Design review of a minibinder against a Halomonadaceae outer membrane protein

The binder covers a broad stretch of β-sheet, rich in aromatic and aliphatic side chains, along with neighbouring loops and helices. This surface belongs to an outer membrane protein domain-containing protein from Halomonadaceae, and the sequence may represent just one domain.

Target: MKMTLAAGLSAVLLGATMSQAQAFEDRVTVSALAGTTGAGADISWRLHQRFGITAQYAGGLAWDGDYDTDEVNYQGDLDISAAALKVDFHPFGGRFYVTAGAMLPDMEANVRGSAKDNQVFEFDGNTYTTAELGTVHGQLTVADGVQPYAGLGWRSSHTQGLSVFSEFGVMAVDVAVDLRTSNDYESRNDQFREDLRREEQTLKDDADELPFYPVAVLGISYTF

Starting design: EGLTAEELQERFEEKLDEAMEKAKERAKENEKKDGLKGIIKTIREFLGDILELMQTFPVEALQ

Co-folded model of the target and the binder:
């Protein structure tokens, strides 16, 4: 692994603020990791016996699939990634730590449905074709923007060399739901639009009952 | 536990494929009941299932 650019940047940013901490030897740790926000890496600077700063990115956790009913083809996809900037506190100066900071998640699910055949259907007493409806799209975004995060973790070592770590925490989320058609059919059919908005609100209400995303991370680290 | 990124991705896909099979049965029921109007409810239900899985997956990954 090439460590020079990332380690140098972290040390410059943190060293300027912590030059007054004289009683310890600061160390930089780089990690490869996987977790519920994907796979990636982080860089940690343990600038004090009890404090560190970590910048992390994970992503690439993805799924897609499709299925059919007799009349409709459905397609879905999900992509999960997140960046984080955290402060780590080691209350005993050792392997256990608590951490808090901010995450910038990118977590989107999409589901689309389209009729298999050009058909005539009835909606609100009017007759339309499936071509007029187009594709019905649903999008769920788990969070928009920077979100607070807090967690706790354990490292197998805090000295020079190889180590492993685990971390578990929660990120605050603010779920957004958007249901629409490819042809803007909802602008031409009031009952359909009301049905879309009602279903959107149903999912938003359900999502608002638990506004947290659990984060679990495992990683392999090297400390310089 | 020694999960690799590839193992995590495989478990994730497996759980979502299971959710998709459940969603397929609900889609058939909605279509039988409401015809093509059932598309909206079906999409909402599957998005809800995905959200629930995302919020429960960290527990399952620790097993």
């Amino acid at each position: 692994m090439k460590m020079t650019l990332a380690a140098g940047l972290s040390a410059v940013l943190l060293g300027a603020t912590m030059s007054q901490a004289q009683a310890f030897e600061d160390r930089v740790t780089v990690s490869a990791l996987a977790g519920t926000t994907g796979a990636g890496a982080d860089i940690s600077w343990r600038l004090h016996q009890r404090f560190g700063i970590t910048a992390q990115y994970a992503g690439g956790l993805a799924w897609d699939g499709d299925y059919d009913t007799d009349e409709v083809n459905y397609q879905g996809d999900l992509d999960i990634s997140a960046a984080a900037l955290k402060v780590d506190f080691h209350p005993f100066g050792g392997r256990f730590y608590v951490t808090a900071g901010a995450m910038l998640p990118d977590m989107e699910a999409n589901v689309r449905g389209s009729a298999k055949d050009n058909q005539v259907f009835e909606f609100d007493g009017n007759t339309y074709t499936t071509a007029e409806l187009g594709t019905v799209h649903g999008q769920l975004t788990v969070a928009d923007g920077v979100q607070p995060y807090a967690g706790l973790g354990w490292r197998s070592s805090h000295t020079q060399g190889l180590s492993v770590f685990s971390e578990f925490g929660v990120m605050a989320v603010d779920v957004a739901v958007d249901l629409r058609t490819s042809n803007d059919y909802e602008s031409r059919n009031d009952q359909f639009r009301e049905d879309l908005r009602r279903e959107e609100q149903t999912l938003k209400d359900d999502a608002d009952e638990l506004p947290f995303y659990p984060v679990a991370v495992l990683g392999i680290s090297y400390t310089f | 536990e020694g999960l690799t990124a590839e193992e995590l991705q495989e478990r994730f896909e497996e759980k979502l494929d299971e959710a998709m099979e459940k969603a397929k049965e609900r889609a058939k029921e909605n279509e039988k009941k409401d015809g093509l109007k059932g598309i909206i409810k079906t999409i909402r239900e599957f998005l809800g299932d995905i959200l629930e899985l995302m919020q429960t997956f960290p527990v399952e990954a620790l097993q």

The 63-residue binder lays two helices against this surface. All structures and changes in binding described here come from computation, not experiment. Each round modifies the baseline, the best design so far, and its substitutions are carried forward only where stated.

1. The binder takes serine in place of Ala27 and phenylalanine in place of Ile50, and computed binding goes down. On the first helix, Ser27 adds a hydrogen bond to target Tyr67. On the second, Phe50 leaves target Leu78 and reaches Trp63 and Val111, while binder Phe12 loses Trp63. The new ring may disturb neighbouring packing.

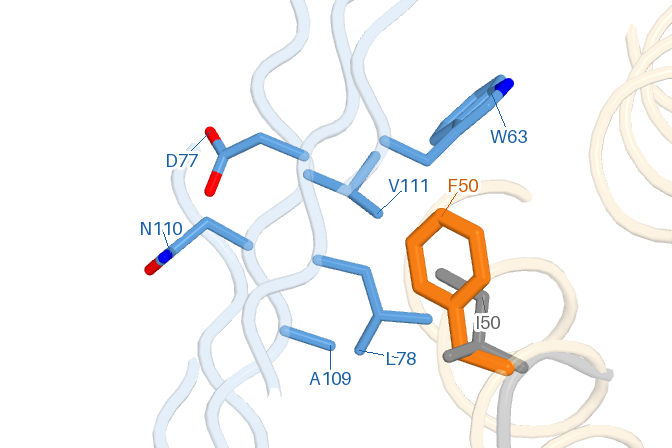
Phenylalanine in place of Ile50, with the old side chain gray, the new one orange, and target residues including Trp63, Leu78 and Val111 blue. In every panel, a dashed line is a polar contact in that particular model; the text counts only contacts that most of the models share.

2. With glutamine in place of Met20, isoleucine in place of Glu31 and isoleucine in place of Leu36, predicted affinity decreases sharply. Ile31 cannot make glutamate's hydrogen bonds to the target's Thr69 loop. However, Gln20 gains a bond to the target Asp66 backbone and Ile36 extends its packing, so the contacts do not readily explain so large a loss.

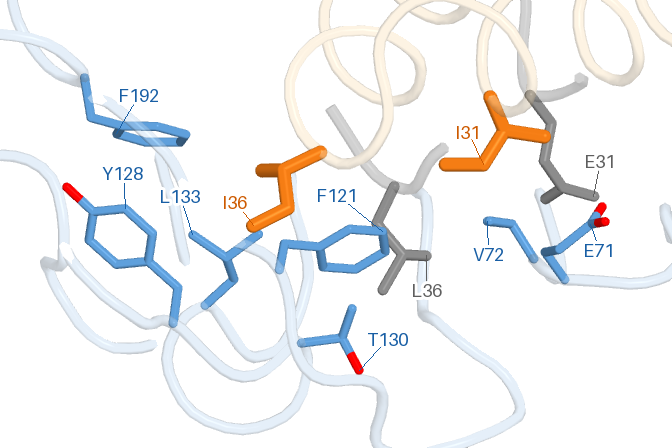
Isoleucines in place of Leu36 and Glu31, with target Glu71, Phe121 and Leu133.

3. Tyrosine in place of Lys41, phenylalanine in place of Leu47 and tryptophan in place of Met54 make the modelled interaction weaker. All three rings on the second helix find target contacts, but binder Met20 and Ala23 lose target Tyr67, and binder Ile43 loses Tyr74. The added bulk may shift how the helices sit.

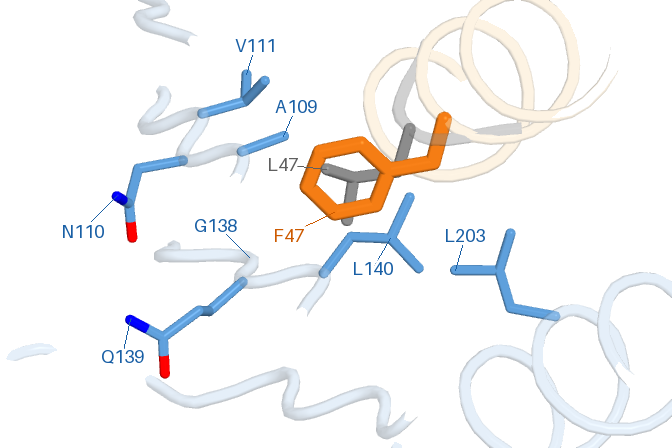
Phenylalanine in place of Leu47, with target Ala109, Val111 and Leu140.

4. Given isoleucine in place of Glu31 and alanine in place of Ile39, the design is predicted to bind much more weakly. Its placement on the target is too uncertain to read new contacts. Losing glutamate's hydrogen bonds while shortening a side chain that rests on target Val72 and Val136 could loosen this end of the binder.

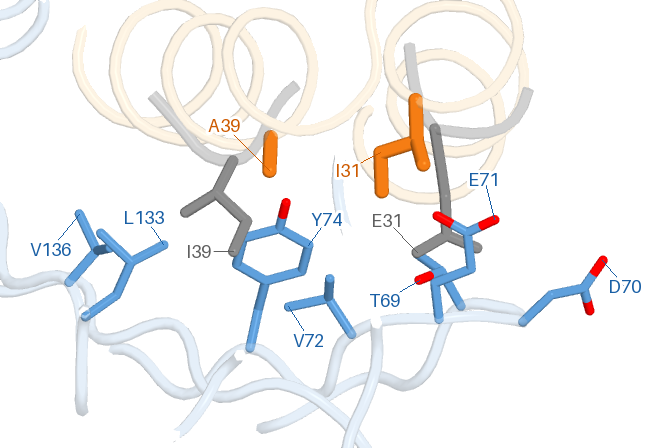
Isoleucine in place of Glu31 and alanine in place of Ile39, with target Thr69, Val72 and Val136.

5. Isoleucine in place of Gly48 and tyrosine in place of Leu51 leave computed binding about level. Ile48 lies against target Leu203, Asp206 and Ala207, and Tyr51 bonds to the target Leu210 backbone. The binder's first helix sheds contacts meanwhile, perhaps cancelling these gains.

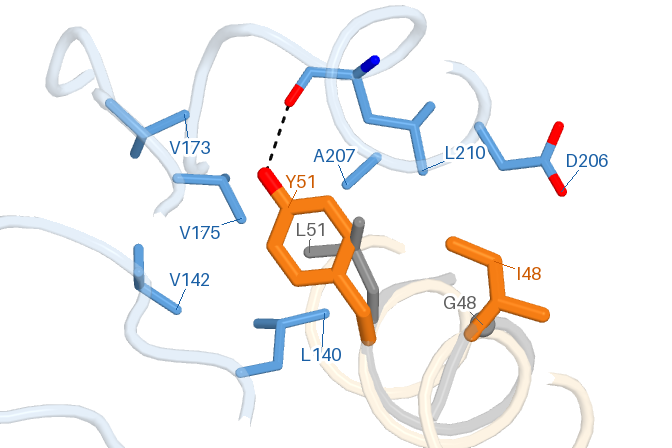
Tyrosine in place of Leu51 and isoleucine in place of Gly48, with target Ala207 and Leu210.

6. This round puts methionine in place of Leu16 and valine in place of Thr42, and predicted affinity decreases. Both keep their target partners: Trp63 and Leu78 for Met16, Tyr74 for Val42. The cost may be indirect, since binder Ile43, Met54 and Gln55 all give up interactions.

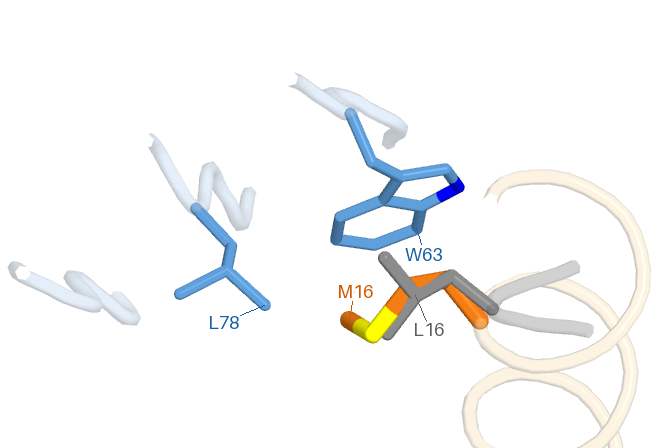
Methionine in place of Leu16, with target Trp63 and Leu78.

7. Pairing methionine in place of Leu16 with phenylalanine in place of Leu36 leaves predicted affinity essentially unchanged. Met16 again keeps leucine's partners, and Phe36 reaches target Leu133 as well as Phe121. This added hydrophobic contact may offset the loss of binder Gln55's hydrogen bonds to the target backbone.

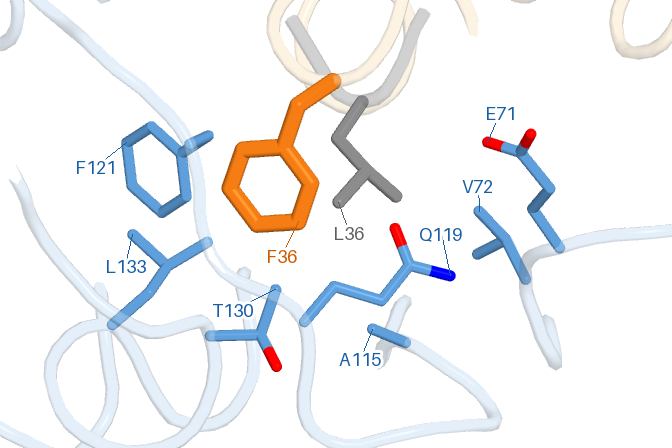
Phenylalanine in place of Leu36, with target Phe121 and Leu133.

8. With isoleucine in place of Leu36 and phenylalanine in place of Gln55, the modelled interaction gets stronger, and both substitutions enter the baseline. Late in the second helix, Phe55 trades glutamine's hydrogen bonds for packing against target Val173, Val175, Leu210, Phe212 and Tyr213. Ile36 stays on target Phe121. A ring filling a hydrophobic patch is the likelier cause, though neither substitution is tested alone.

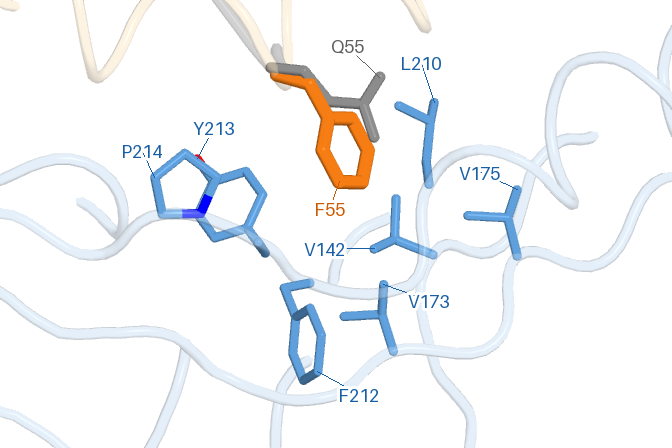
Phenylalanine in place of Gln55, with target Val173, Leu210, Phe212 and Tyr213.

9. Glycine goes in place of Glu31 and alanine in place of Pro58, and computed binding goes down. Ala58 retains proline's target partners, Thr36, Tyr213 and Pro214. Gly31 has no lasting contact, whereas the baseline glutamate bonds to target Thr69 and Tyr74. Glycine's flexibility may also unsettle the first helix.

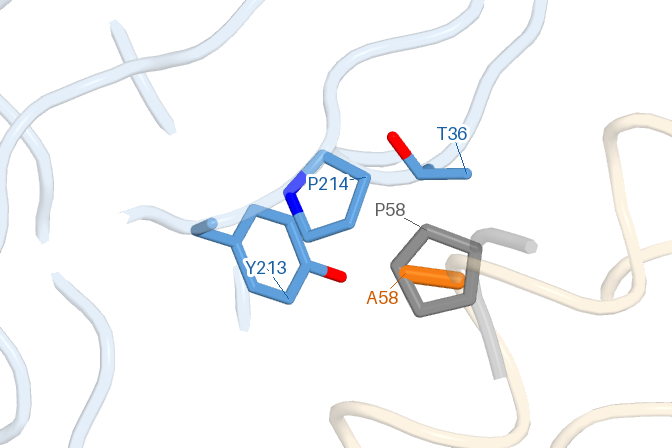
Alanine in place of Pro58, with target Thr36, Tyr213 and Pro214.

10. The binder takes phenylalanine in place of Gly2 and glutamine in place of both Met20 and Phe46, and predicted affinity increases. All three join the baseline. Gln20 adds a hydrogen bond to the target Asp66 backbone, and Gln46 gives up target Trp63 but bonds to Tyr67. Phe2 makes no persistent contact. Polar groups on this target strand plausibly suit the amides, although Gln20 also features in round 2's loss and no single substitution can be credited.

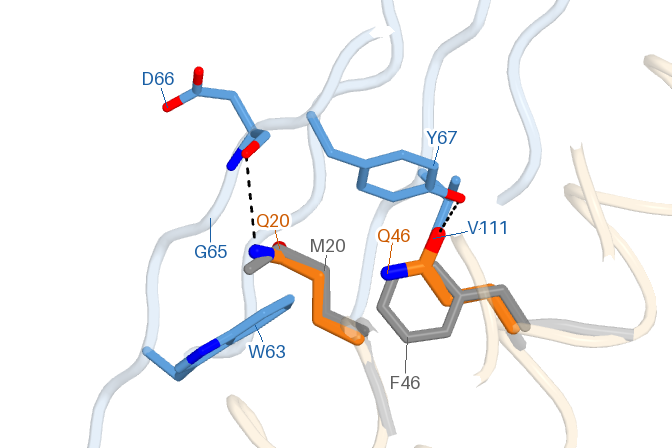
Glutamines in place of Met20 and Phe46, with target Trp63, Asp66 and Tyr67.

11. With valine in place of Gln20 and isoleucine in place of Met54, the design is predicted to bind more weakly. Val20 loses target Gly65 and the bond to Asp66. Ile54 gains target Tyr213 but loses Ile80 and Met107. Both β-branched side chains may lack the necessary reach.

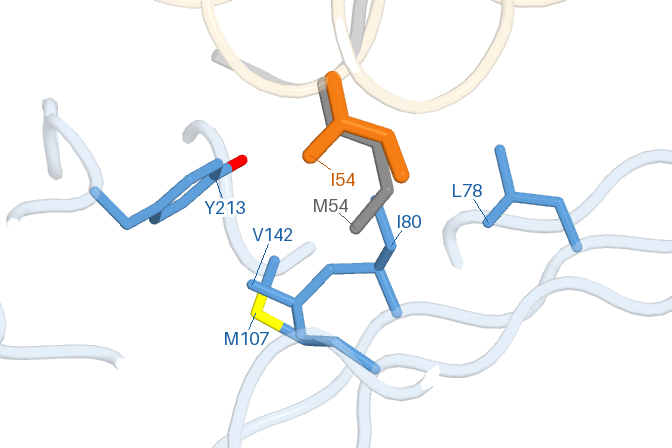
Isoleucine in place of Met54, with target Ile80, Met107 and Tyr213.

12. Tyrosine in place of both Gln20 and Ala27 makes the modelled interaction far weaker. Both rings settle on target Tyr67, and the hydrogen bonds from binder positions 20 and 46 disappear. Crowding around that tyrosine is a reasonable explanation.

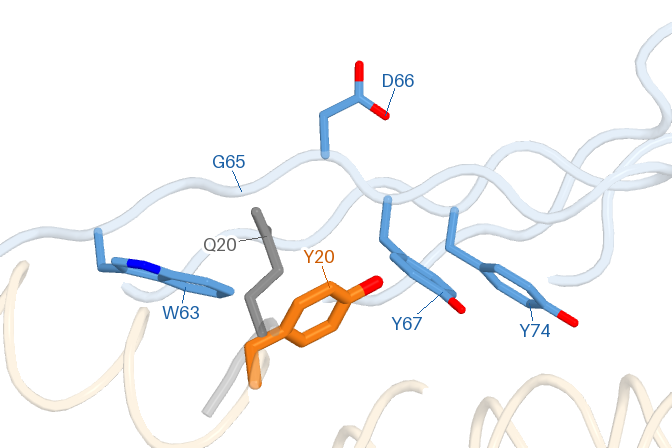
Tyrosine in place of Gln20, with target Trp63, Asp66 and Tyr67.

13. This round puts arginine in place of Leu8 and valine in place of both Leu16 and Glu31, and computed binding goes down steeply. Arg8 only grazes target Ala34 and Gly35, Val16 loses target Leu78, and Val31 forfeits the bonds to target Thr69 and Tyr74. The first helix appears to loosen along its length.

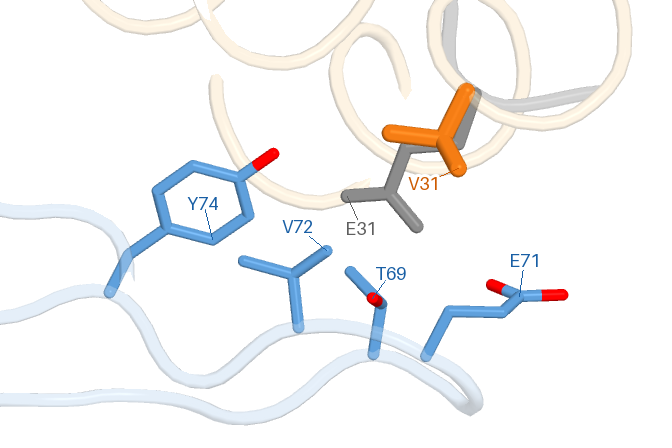
Valine in place of Glu31, with target Thr69, Val72 and Tyr74.

14. With glutamate in place of Lys15, proline in place of Ile36 and glutamate in place of Gln46, predicted affinity holds about steady. Position 15 still has no regular partner, and Glu46 preserves the bond to target Tyr67. Pro36 keeps target Phe121 and Leu133, and is perhaps tolerated because it lies near the start of its helix.

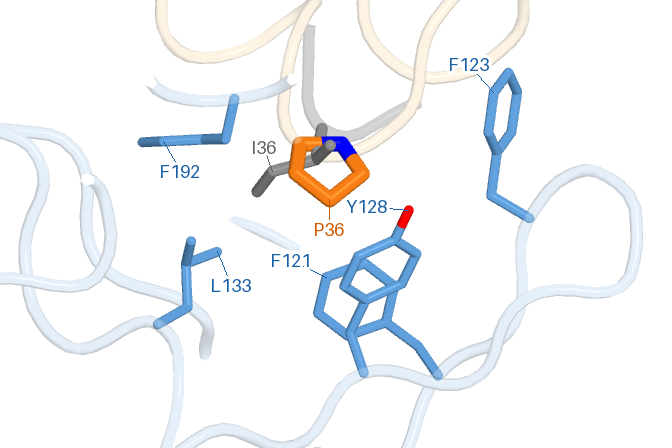
Proline in place of Ile36, with target Phe121, Leu133 and Phe192.

15. Proline in place of Leu3 and isoleucine in place of Glu31 leave the modelled interaction much the same. Pro3, in the binder's opening loop, merely brushes target Leu218. Ile31 drops the bonds to target Thr69 and Tyr74 and rests on Glu71, which suggests those bonds are dispensable in this baseline.

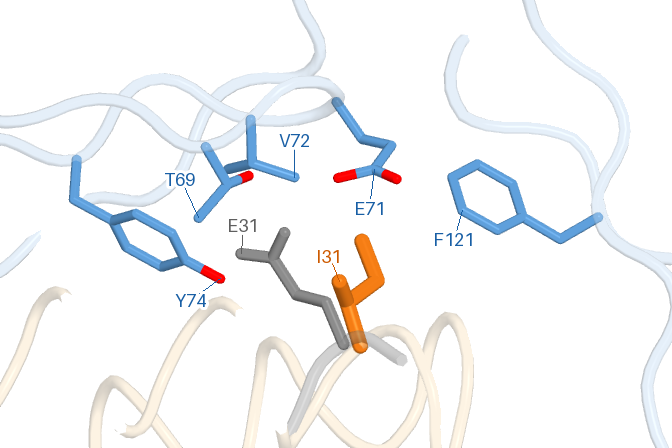
Isoleucine in place of Glu31, with target Thr69, Glu71 and Tyr74.

16. The binder takes valine in place of Lys41, leucine in place of Ile43 and aspartate in place of Phe57, and predicted affinity decreases. Val41 meets target Glu199 and Leu43 adds target His137, while Asp57 loses phenylalanine's faint contacts. Binder Ile36 also slips off target Phe121 and Leu133, which may outweigh the gains.

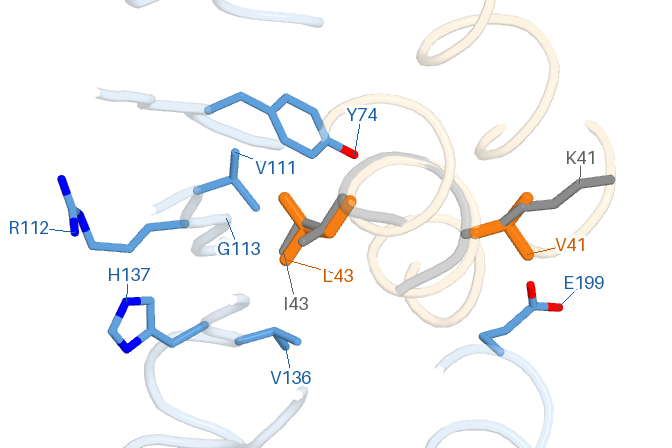
Leucine in place of Ile43 and valine in place of Lys41, with target Val136, His137 and Glu199.

17. Given tryptophan in place of Leu16, leucine in place of Ile39 and arginine in place of Lys41, computed binding goes down. Leu39 exchanges target Val72 for Tyr74 and Gly113, and Arg41 remains peripheral. Trp16 packs more widely and bonds to the target Asp64 backbone, but its bulk may displace binder Gln9 and Phe12, which lose interactions around target Ala62.

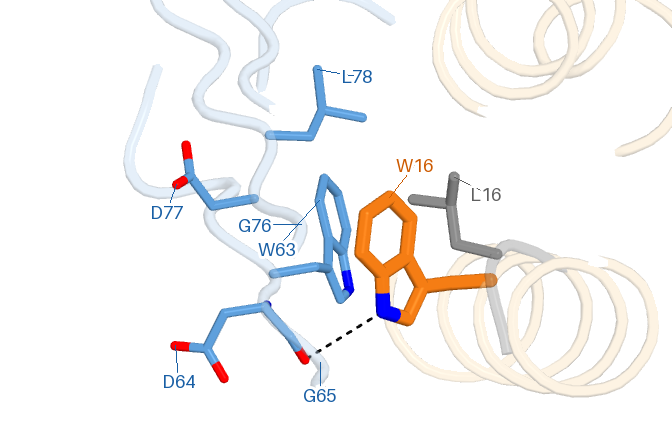
Tryptophan in place of Leu16, with target Trp63, Asp64 and Leu78.

18. Valine in place of Ile36, asparagine in place of Lys37 and leucine in place of Met54 bring no clear change in predicted affinity. Val36 keeps target Phe121 and Leu133, and Asn37 bonds to target Asp195 while removing a positive charge near Arg198. That may compensate for Leu54, which holds target Leu78 and Ile80 but loses Met107 and Val142.

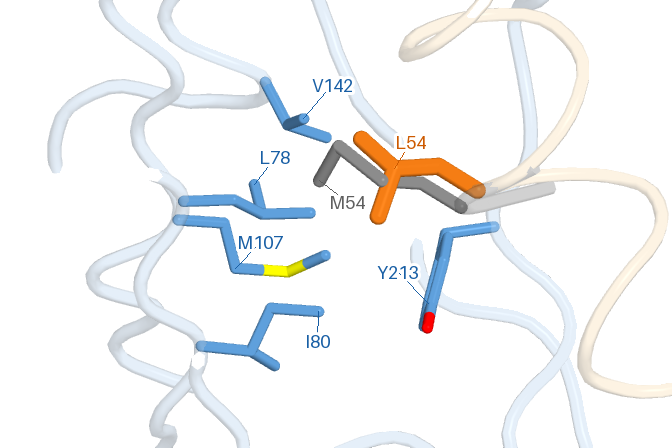
Leucine in place of Met54, with target Leu78, Ile80 and Met107.

The best design is the baseline from round 10, which carries Phe2, Gln20, Ile36, Gln46 and Phe55. Its interface is modelled with confidence, and it is predicted to bind far more tightly than the starting design.

Final design: EFLTAEELQERFEEKLDEAQEKAKERAKENEKKDGIKGIIKTIREQLGDILELMFTFPVEALQ

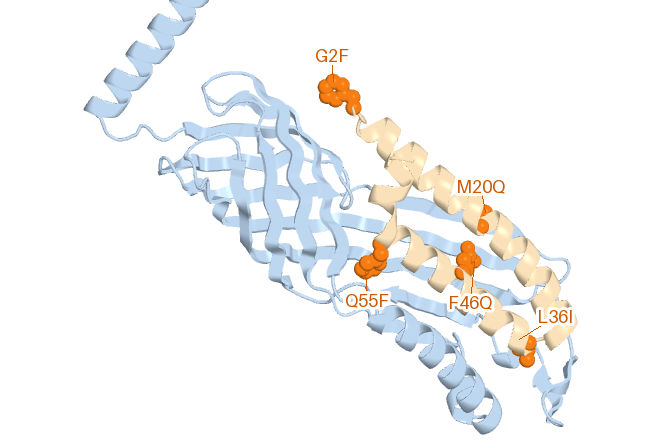
The final complex, with the target pale blue, the binder pale orange and the substituted side chains as orange spheres.

The predictions favor a hydrophobic face running along both binder helices. Leu8, Phe12 and Leu16 cover the target strands around Ala34, Trp63 and Leu78, while Ile39, Ile40, Ile43, Leu47, Ile50 and Leu51 form an aliphatic ridge on the binder's second helix. Position 54 appears to suit methionine or leucine reaching target Ile80, and position 55 an aromatic ring beside target Phe212 and Tyr213. Position 36 accepts several nonpolar shapes.

Near target Asp66 and Tyr67, the predictions favor hydrogen bonding, with glutamine at binder position 20 and glutamine or glutamate at 46. Binder Asp17 bonds to target Trp63 and binder Arg44 forms a salt bridge with target Glu199, though neither is varied. Glutamate is a prudent choice at binder position 31, without being essential.

Because substitutions always come in groups, the cautions are inferences. The predictions discourage large rings at binder positions 16, 20, 27, 47, 50 and 54, shorter side chains at 16, 20 and 39, and a charge at 8. Added local contact often comes with losses elsewhere, so a substitution is best judged by how both helices sit afterwards.